Designing a nanobody against a plasmid stabilization protein

The target is a plasmid stabilization protein from Reichenbachiella, possibly a single domain of it.

Target sequence: MAYAVEITKAAEEDIRDAYLFYTEQNNGLGHAFEVRLQQAIDSIHTFPFKSQTRFEQTRIIYLKKFPYGVHFRIDKSNSTILIVAVFHTSRDSDLWTTR

Starting nanobody, numbered sequentially along the chain: EVQLVESGGGLVQPGGSLRLSCAASGRTSSIKIMAWFRQAPGQEREFVAGIIIAIGLLLYADSVRGRFTNSRDNSKNTLYLQMNSLRAEDTAVYYCAANVGSSIGQMRDGDTADYWGQGTLVTVSS

This is the structural model for those sequences.
Amino acid sequence: MAYAVEITKAAEEDIRDAYLFYTEQNNGLGHAFEVRLQQAIDSIHTFPFKSQTRFEQTRIIYLKKFPYGVHFRIDKSNSTILIVAVFHTSRDSDLWTTR
Amino acid sequence: EVQLVESGGGLVQPGGSLRLSCAASGRTSSIKIMAWFRQAPGQEREFVAGIIIAIGLLLYADSVRGRFTNSRDNSKNTLYLQMNSLRAEDTAVYYCAANVGSSIGQMRDGDTADYWGQGTLVTVSS
């Protein structure tokens, strides 16, 4: 069963902020971040139920080589995966409830 | 060089549905992002829905989320927008846009689009 993968405006802003942070250091680092993010999203699409829920219905998968997690929810009834945040791993888990 | 042609606009009553199509031609293998924008009379052009092709990531403006569905079917050169539960405020000229450059984090900004279609008019008459 294929799930559509969608992203919230807030999560898109998270991605843009992270990408700009790495690109300001050098363009190669921004590109590397994008590649690892794509791999994490592909993993969500392929194995959406592999990760454990962390808070309510929210699951997290982590990027390789970058200290970021992709936070997402699965809506089985609509076959939709919603990415709600892309947070640096040092961020307080209390922020998860704001998404 | 990429060319984009929208179709499927028309007149529809509130609560109705329409399906827009955007056919891409030319150097379509270079396209990384496709998106729909719309512009109502007297308003600035605004983002409606987009897709990052390489990762299949779908984005929606909050005003259309849950009502509109963006997709690329078996044809990788055609973007569809299924519009359901249409409202008077959805009345606008709808434009297809494509970006061949940077991908993630810039899809909602029309200033980054490399190619635009001519637009198709959607009128929701109450």

All the structures described here, and every gain, loss or tie, come from computation rather than measurement.

Trial 1 makes the replacement Ser103Phe in CDR3 of the starting nanobody, which is the first template. The calculation favors it. Ser103 donates a hydrogen bond to Glu34 on a target helix, whereas the phenylalanine packs against that residue. Binder Ala54 also gains a backbone hydrogen bond to target Gln38, and binder Leu57 and Ile104 reach target Ile83 and Arg16, respectively. The ring may help the neighboring loops settle against the target. This variant becomes the template.

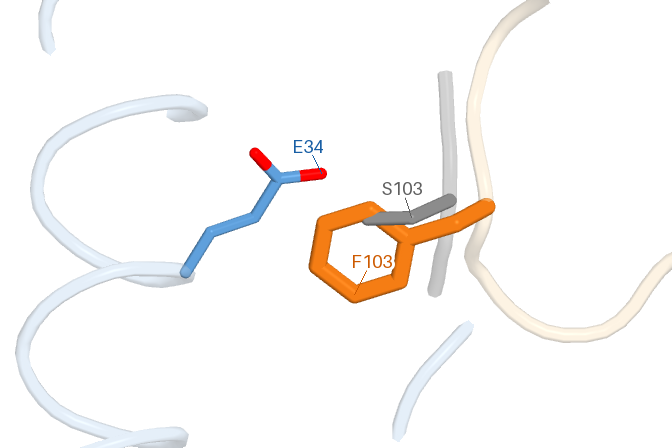
Ser103Phe beside target Glu34, with the old side chain in gray, the new one in orange and the target in blue. In every panel, a dashed line is a polar contact in that particular model; the description keeps to bonds found in a majority of the models.

Trial 2 tests Arg108Lys, also in CDR3, and comes out far behind in the prediction. Arg108 lies against target Lys9 and Glu12 and forms a salt bridge with the glutamate. With lysine, no reliable binding arrangement emerges. Keeping the positive charge is not sufficient in this template, although the contacts do not show why.

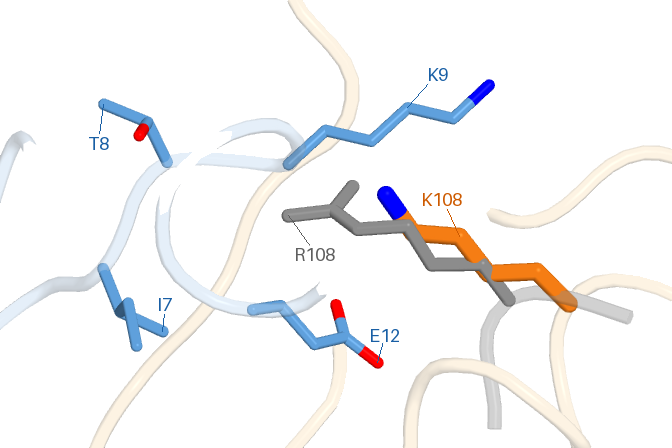
Arg108Lys superimposed near target Ile7, Thr8, Lys9 and Glu12.

Trial 3 pairs Ser30Ile in CDR1 with Gly105Met in CDR3. The pair comes out ahead in the prediction. Neither residue at position 30 makes lasting contact with the target. Gly105 only grazes target Glu12 and Arg16, but methionine extends a flexible, nonpolar chain across target Arg16, Tyr19 and Leu20. That added packing is a plausible cause, though the replacements are not tested separately. Both enter the template.

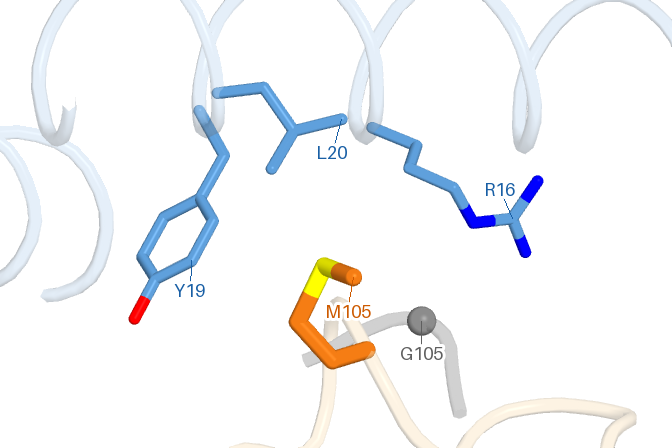
Gly105Met with target Arg16, Tyr19 and Leu20.

Trial 4 combines Leu57Val in CDR2 with Phe103Thr and Met107His in CDR3, and the prediction is essentially unchanged. Val57 keeps the contact with target Ile7 and trades those with Val5 and Glu6 for Ile41. Thr103 hydrogen-bonds to target Glu34 but gives up the ring's packing on Glu34, Leu37 and Gln38. His107 rests on target Glu12, as methionine does, and adds a hydrogen bond. Gains and losses may cancel, and the template is retained.

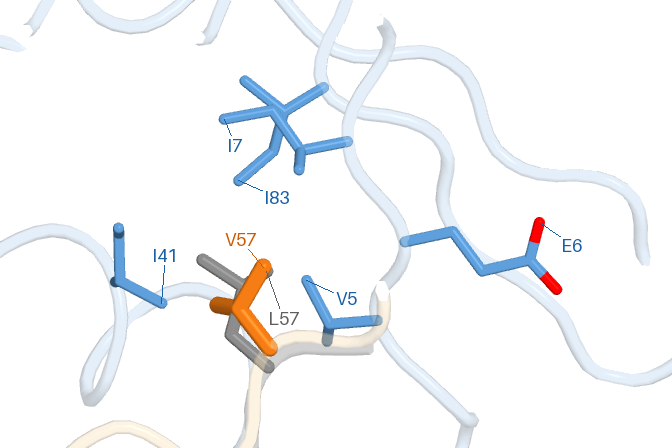
Leu57Val among target Val5, Glu6, Ile7, Ile41 and Ile83.

Trial 5 introduces Leu58Asn, Phe103Asp and Met107Lys, a set that is disfavored by the calculation. In the template, Leu58 of CDR2 forms backbone hydrogen bonds with Val5 and Ile7 of a target strand. The variant sits differently, with Asn58 just brushing target Arg16 and neither Asp103 nor Lys107 holding a contact. Aspartate near target Glu34 could be repelled, but the loss cannot be assigned to any one replacement.

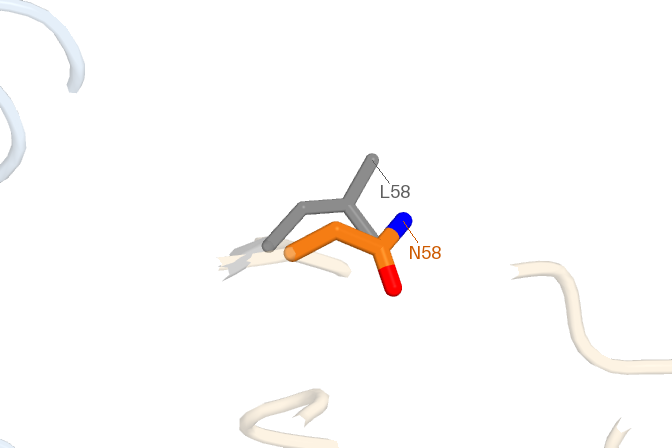
Leu58Asn, with no target residue near enough to be drawn.

In trial 6 the replacements are Leu58Ile, Met107Leu and Arg108Lys. The calculation strongly disfavors them. Ile58 keeps the backbone pairing with target Val5 but not Ile7, and Leu107 leaves target Glu12. Lys108 does form a salt bridge to Glu12. Elsewhere, binder Arg65 loses its salt bridge to target Glu6, and binder Met105 no longer reaches target Leu20, suggesting a loosening spread across the interface.

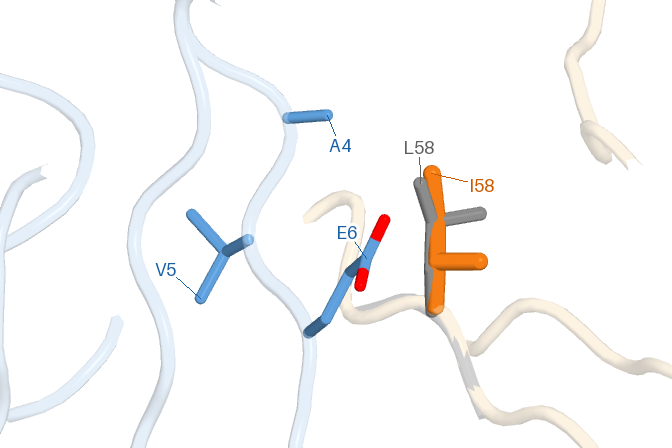
Leu58Ile alongside target Ala4, Val5 and Glu6.

Trial 7, with Gly56Ala, Phe103Leu and Arg108Asn, falls far behind in the prediction. The variant cannot be placed on the target with confidence. Gly56 has only marginal contact with target Val5 and His45, and leucine preserves the nonpolar character of position 103. Asparagine, short and neutral, cannot replace the salt bridge to target Glu12, which may be part of the explanation.

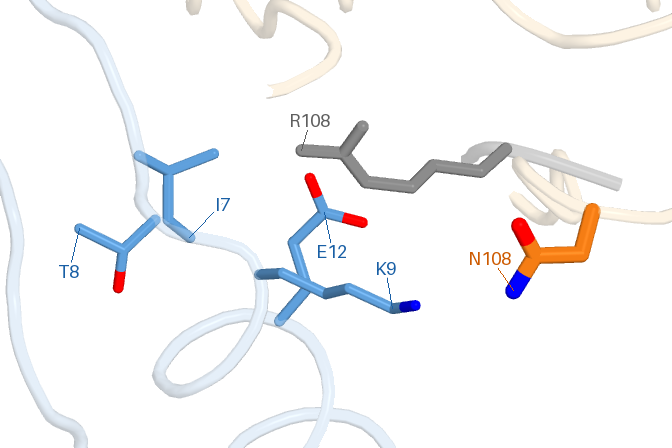
Arg108Asn superimposed near target Ile7, Thr8, Lys9 and Glu12.

Trial 8 brings together Leu58Met, Ile104Leu and Arg108Tyr, and is heavily disfavored by the calculation. Met58 pairs with target Val5 but not Ile7. Leu104 still packs on target Ile15 and Glu34 but loses Tyr19 and Phe33. Tyr108 offers target Glu12 a hydrogen bond in place of a charge pair. A new salt bridge between binder Asp62 and target Lys9 apparently does not compensate.

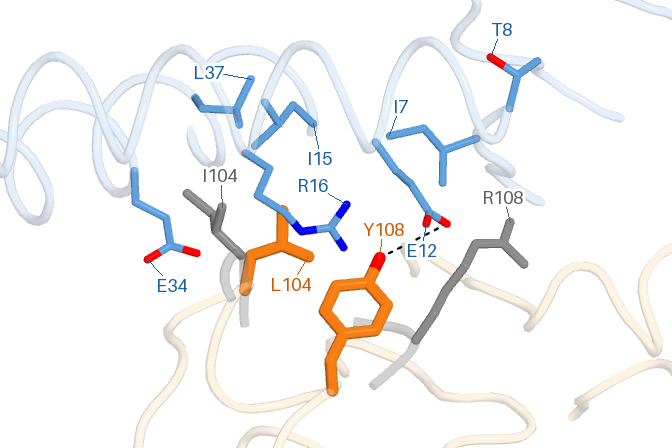
Ile104Leu and Arg108Tyr with target residues including Glu12, Ile15, Glu34 and Leu37.

Trial 9 makes Ile55Arg, Ser102Asn and Arg108Tyr. This variant comes out well behind in the prediction, with no dependable complex to inspect. In the template, Ile55 packs on target Gln38 and Ile41, and Ser102 hydrogen-bonds to target Glu34. The replacements put a charge at a nonpolar contact while removing the one that pairs with target Glu12, and either could be costly.

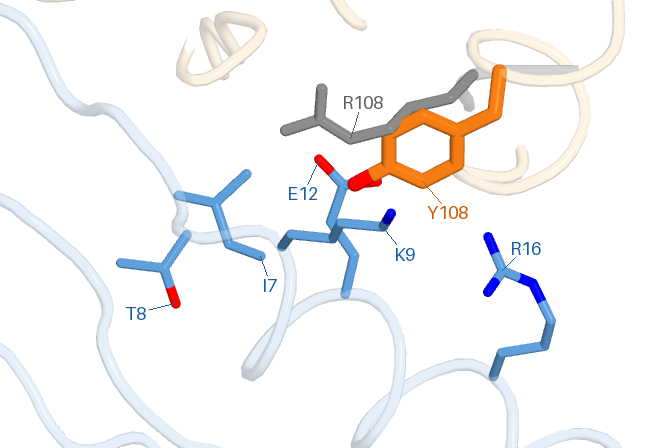
Arg108Tyr superimposed near target Lys9, Glu12 and Arg16.

Trial 10 alters CDR2 through Ile55Phe, Leu58Ala and Leu59Tyr. The calculation disfavors the result by a wide margin, and its position on the target is uncertain. Leu59 normally packs on target Ile7 and Glu12. Rings at positions 55 and 59 may be too bulky for sites that hold aliphatic chains, while alanine would give up the packing of Leu58 on target Glu6.

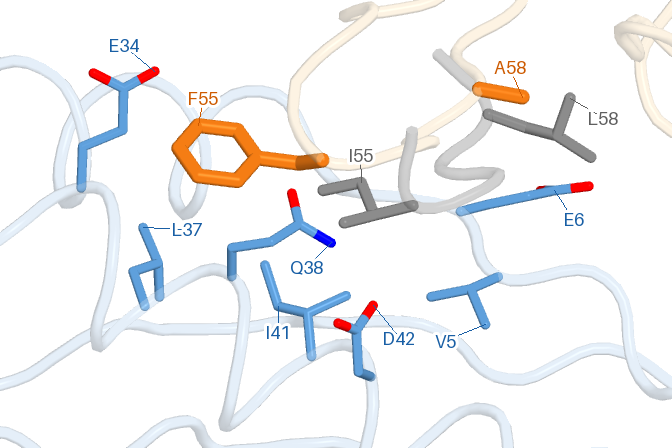
Ile55Phe and Leu58Ala with target residues including Val5, Glu6, Gln38 and Ile41.

Trial 11 combines Ala54Lys in CDR2 with Ser102Ala and Ala113Tyr in CDR3. It comes out far ahead in the prediction. Lys54 brings a positive charge near target Asp42, though contact is slight. Position 102 exchanges its hydrogen bond to target Glu34 for a backbone bond to Gln38, and position 113 stays clear of the target. The strand pairing also shifts: binder Gly56 now bonds to target Val5, while binder Leu58 releases target Ile7. Binder Asp62 gains a salt bridge to target Lys9, and binder Arg65 loses its bridge to target Glu6. The benefit may lie in this overall reseating, and all three replacements pass into the template.

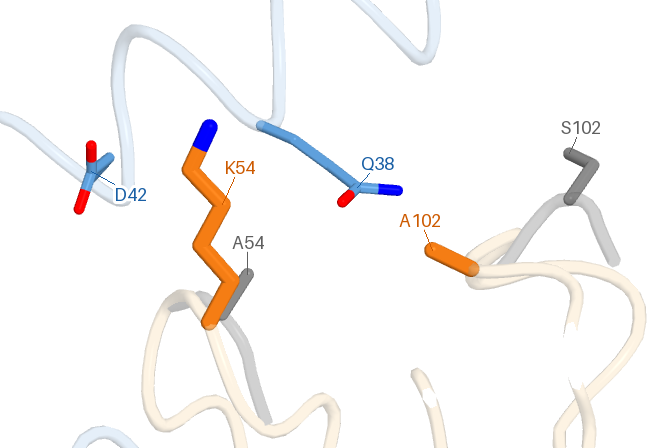
Ser102Ala and Ala54Lys with target Gln38 and Asp42.

Trial 12 applies Lys54Asn, Leu57Ile and Leu59Arg, which are strongly disfavored by the calculation. No convincing complex is found. The template's Leu57 and Leu59 both pack on target Ile7, so changing the branching of one and charging the other may disrupt a shared nonpolar contact. The positive charge near target Asp42 is also gone.

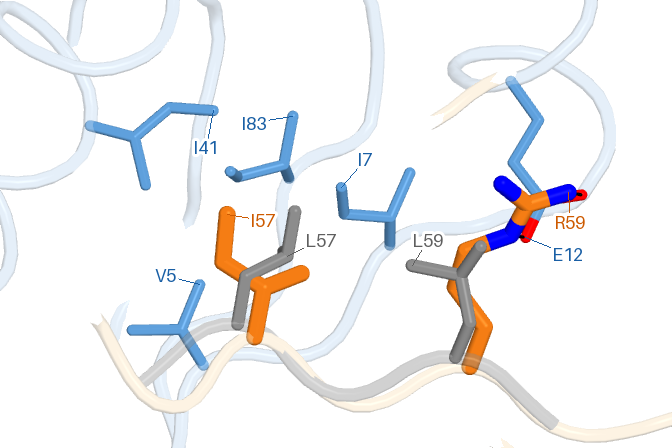
Leu57Ile and Leu59Arg with target Val5, Ile7, Glu12, Ile41 and Ile83.

Trial 13 pairs Ile104Arg with Arg108Met, and the prediction puts it far behind. Ile104 packs on target Glu34, Leu37 and Gln38, whereas Arg104 finds no stable contact. Met108 lies against target Lys9, and the salt bridge to Glu12 disappears. Although binder Leu58 regains its backbone bond to target Ile7, CDR3 seems to have lost its hold on both helices.

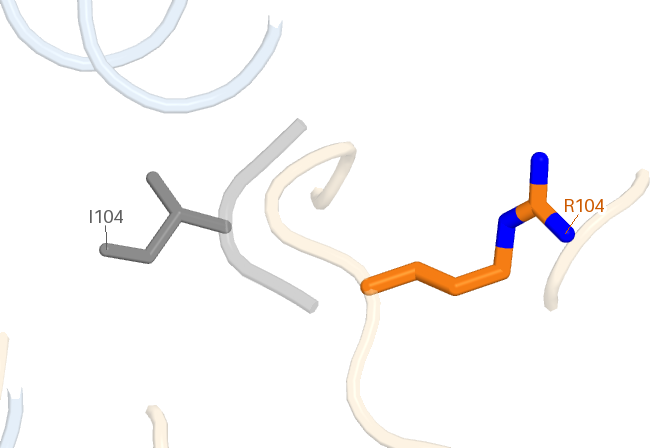
Ile104Arg, with no target residue within drawing distance.

Trial 14 tests Gly56Arg with Ile104Val and comes out about level in the prediction. Arg56 preserves the backbone bond to target Val5 and adds packing on target Ala2 and His45. The smaller Val104 keeps its backbone bond and packing with target Glu34 but no longer reaches Leu37 or Gln38. One change may offset the other, and the template stands.

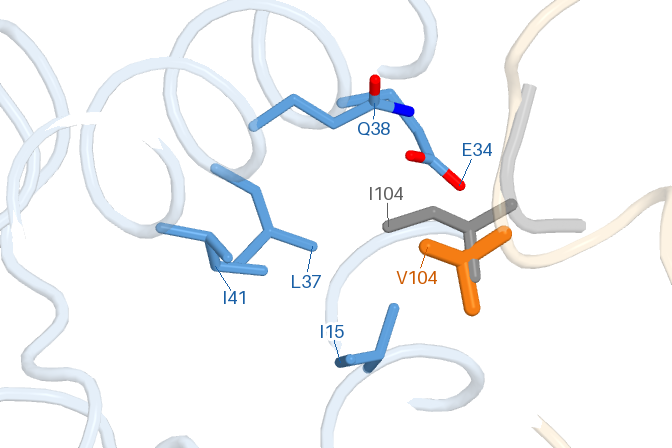
Ile104Val among target Ile15, Glu34, Leu37, Gln38 and Ile41.

Trial 15 makes Ile52Leu in CDR2 and Phe103Tyr in CDR3. The calculation has no clear preference. Leu52 packs on target Gln38, which isoleucine scarcely reaches, and Tyr103 rests on target His31 and Glu34 just as phenylalanine does. The added hydroxyl finds no hydrogen-bond partner on the target. Neither replacement is kept.

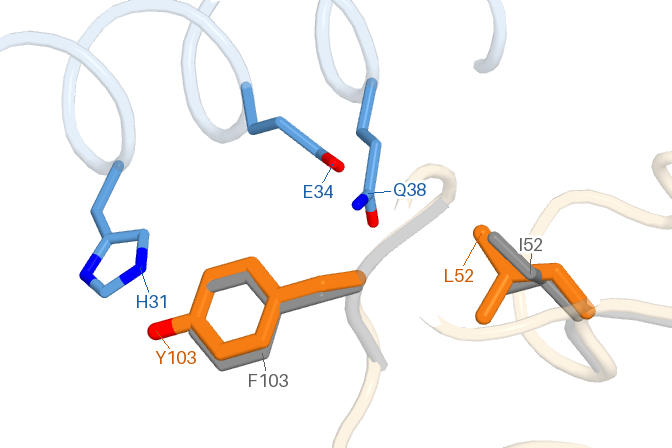
Phe103Tyr and Ile52Leu with target His31, Glu34 and Gln38.

Trial 16 combines Gly56Ser, Leu58Ile and Arg108Lys, and is favored by the calculation. Ser56 and Ile58 maintain the backbone bonds to target Val5, and Lys108 maintains the salt bridge to target Glu12. The gains appear in the binder's framework, where Asp62 and Arg65 pack on target Lys9 and Arg65 forms its own salt bridge to Glu12. Lys108 fares poorly in trials 2 and 6, the latter also with Ile58, so its effect seems to depend on the surrounding residues. This variant becomes the template.

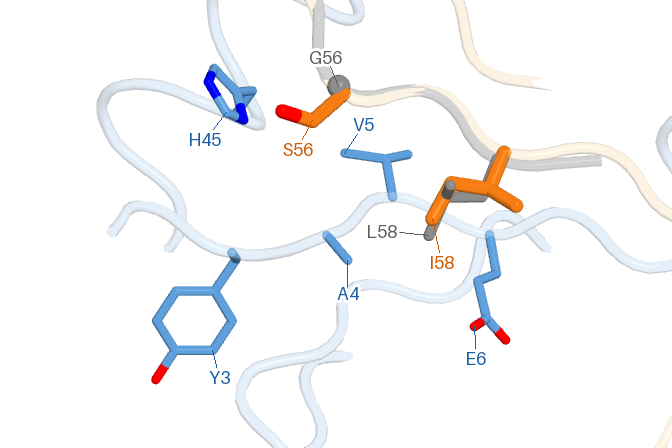
Leu58Ile and Gly56Ser beside target Tyr3, Ala4, Val5, Glu6 and His45.

Trial 17 introduces Leu57Tyr, Ile58Thr and Leu59Ile, and comes out far behind in the prediction. The variant has no well-defined place on the target. These consecutive positions run along target Val5 and Ile7, where a large ring, a more polar side chain and altered branching could each disturb the fit.

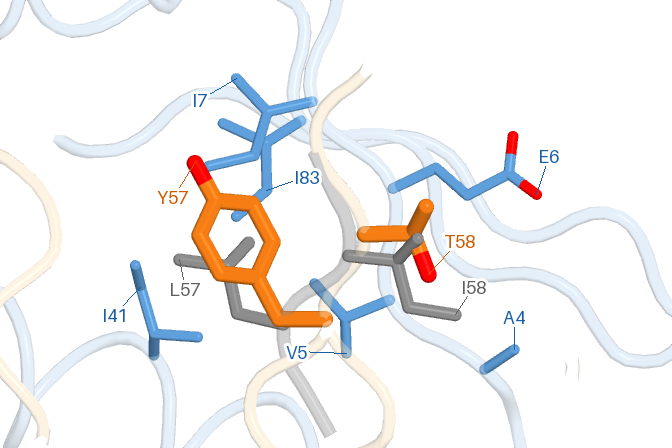
Leu57Tyr and Ile58Thr with target residues including Val5, Ile7, Ile41 and Ile83.

Trial 18 makes Lys54Ala, Leu57Tyr and Ala102Lys. The calculation strongly disfavors the set and yields no reliable complex. Alanine removes the salt bridge that Lys54 forms with target Asp42 in this template, and lysine adds bulk where Ala102 bonds to target Gln38. Tyr57, shared with trial 17, may crowd target Val5, but it is never tested alone.

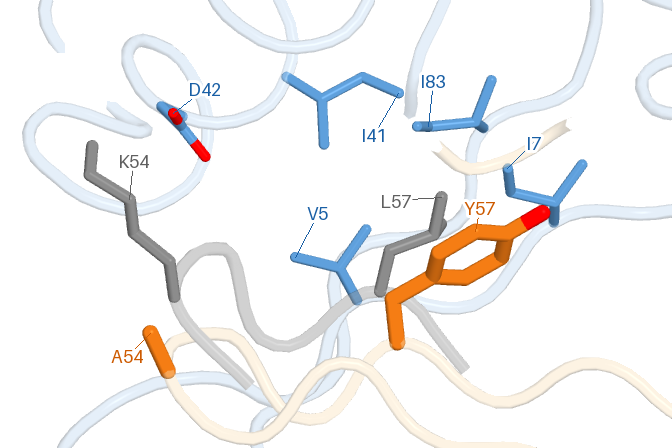
Leu57Tyr and Lys54Ala with target Val5, Ile7, Ile41, Asp42 and Ile83.

The best design overall is the template from trial 16, which comes out far ahead of the starting nanobody and has a confidently predicted interface. It carries Ser30Ile, Ala54Lys, Gly56Ser, Leu58Ile, Ser102Ala, Ser103Phe, Gly105Met, Arg108Lys and Ala113Tyr.

Its sequence: EVQLVESGGGLVQPGGSLRLSCAASGRTSIIKIMAWFRQAPGQEREFVAGIIIKISLILYADSVRGRFTNSRDNSKNTLYLQMNSLRAEDTAVYYCAANVGAFIMQMKDGDTYDYWGQGTLVTVSS

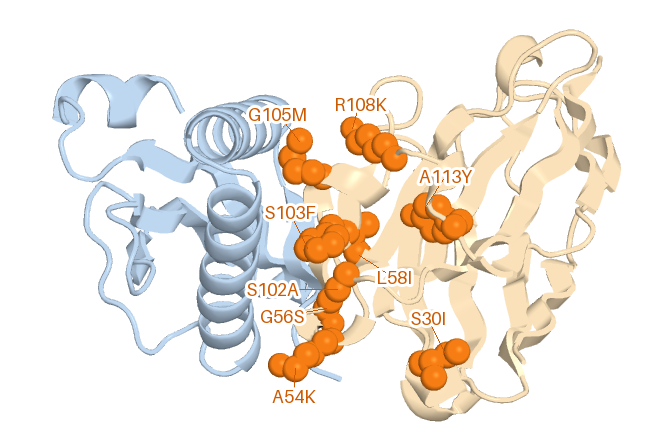
The whole final complex, with the target in pale blue, the binder in pale orange and side chains that differ from the start as orange spheres.

The predictions favor a binder that pairs its CDR2 backbone with the target strand at Val5, through positions 56 and 58, and surrounds that pairing with aliphatic side chains. Binder Ile55 covers target Gln38 and Ile41, Leu57 meets target Val5, and Leu59 meets target Ile7. In CDR3, the favored combination has a small residue at 102, an aromatic ring at 103 near target His31, a branched nonpolar residue at 104 against target Glu34 and Leu37, and methionine at 105 over target Arg16 and Tyr19. Complementary charges complete the modelled interface: binder Lys54 with target Asp42, binder Asp62 with target Lys9, and binder Arg65 and Lys108 with target Glu12.

The predictions argue against an uncharged residue at 108, rings or charges at 55 and 59, tyrosine at 57 and arginine at 104, although each is tested only alongside other replacements. Even the choice between arginine and lysine at 108 depends on context, so a conservative replacement needs to be judged afresh in each template.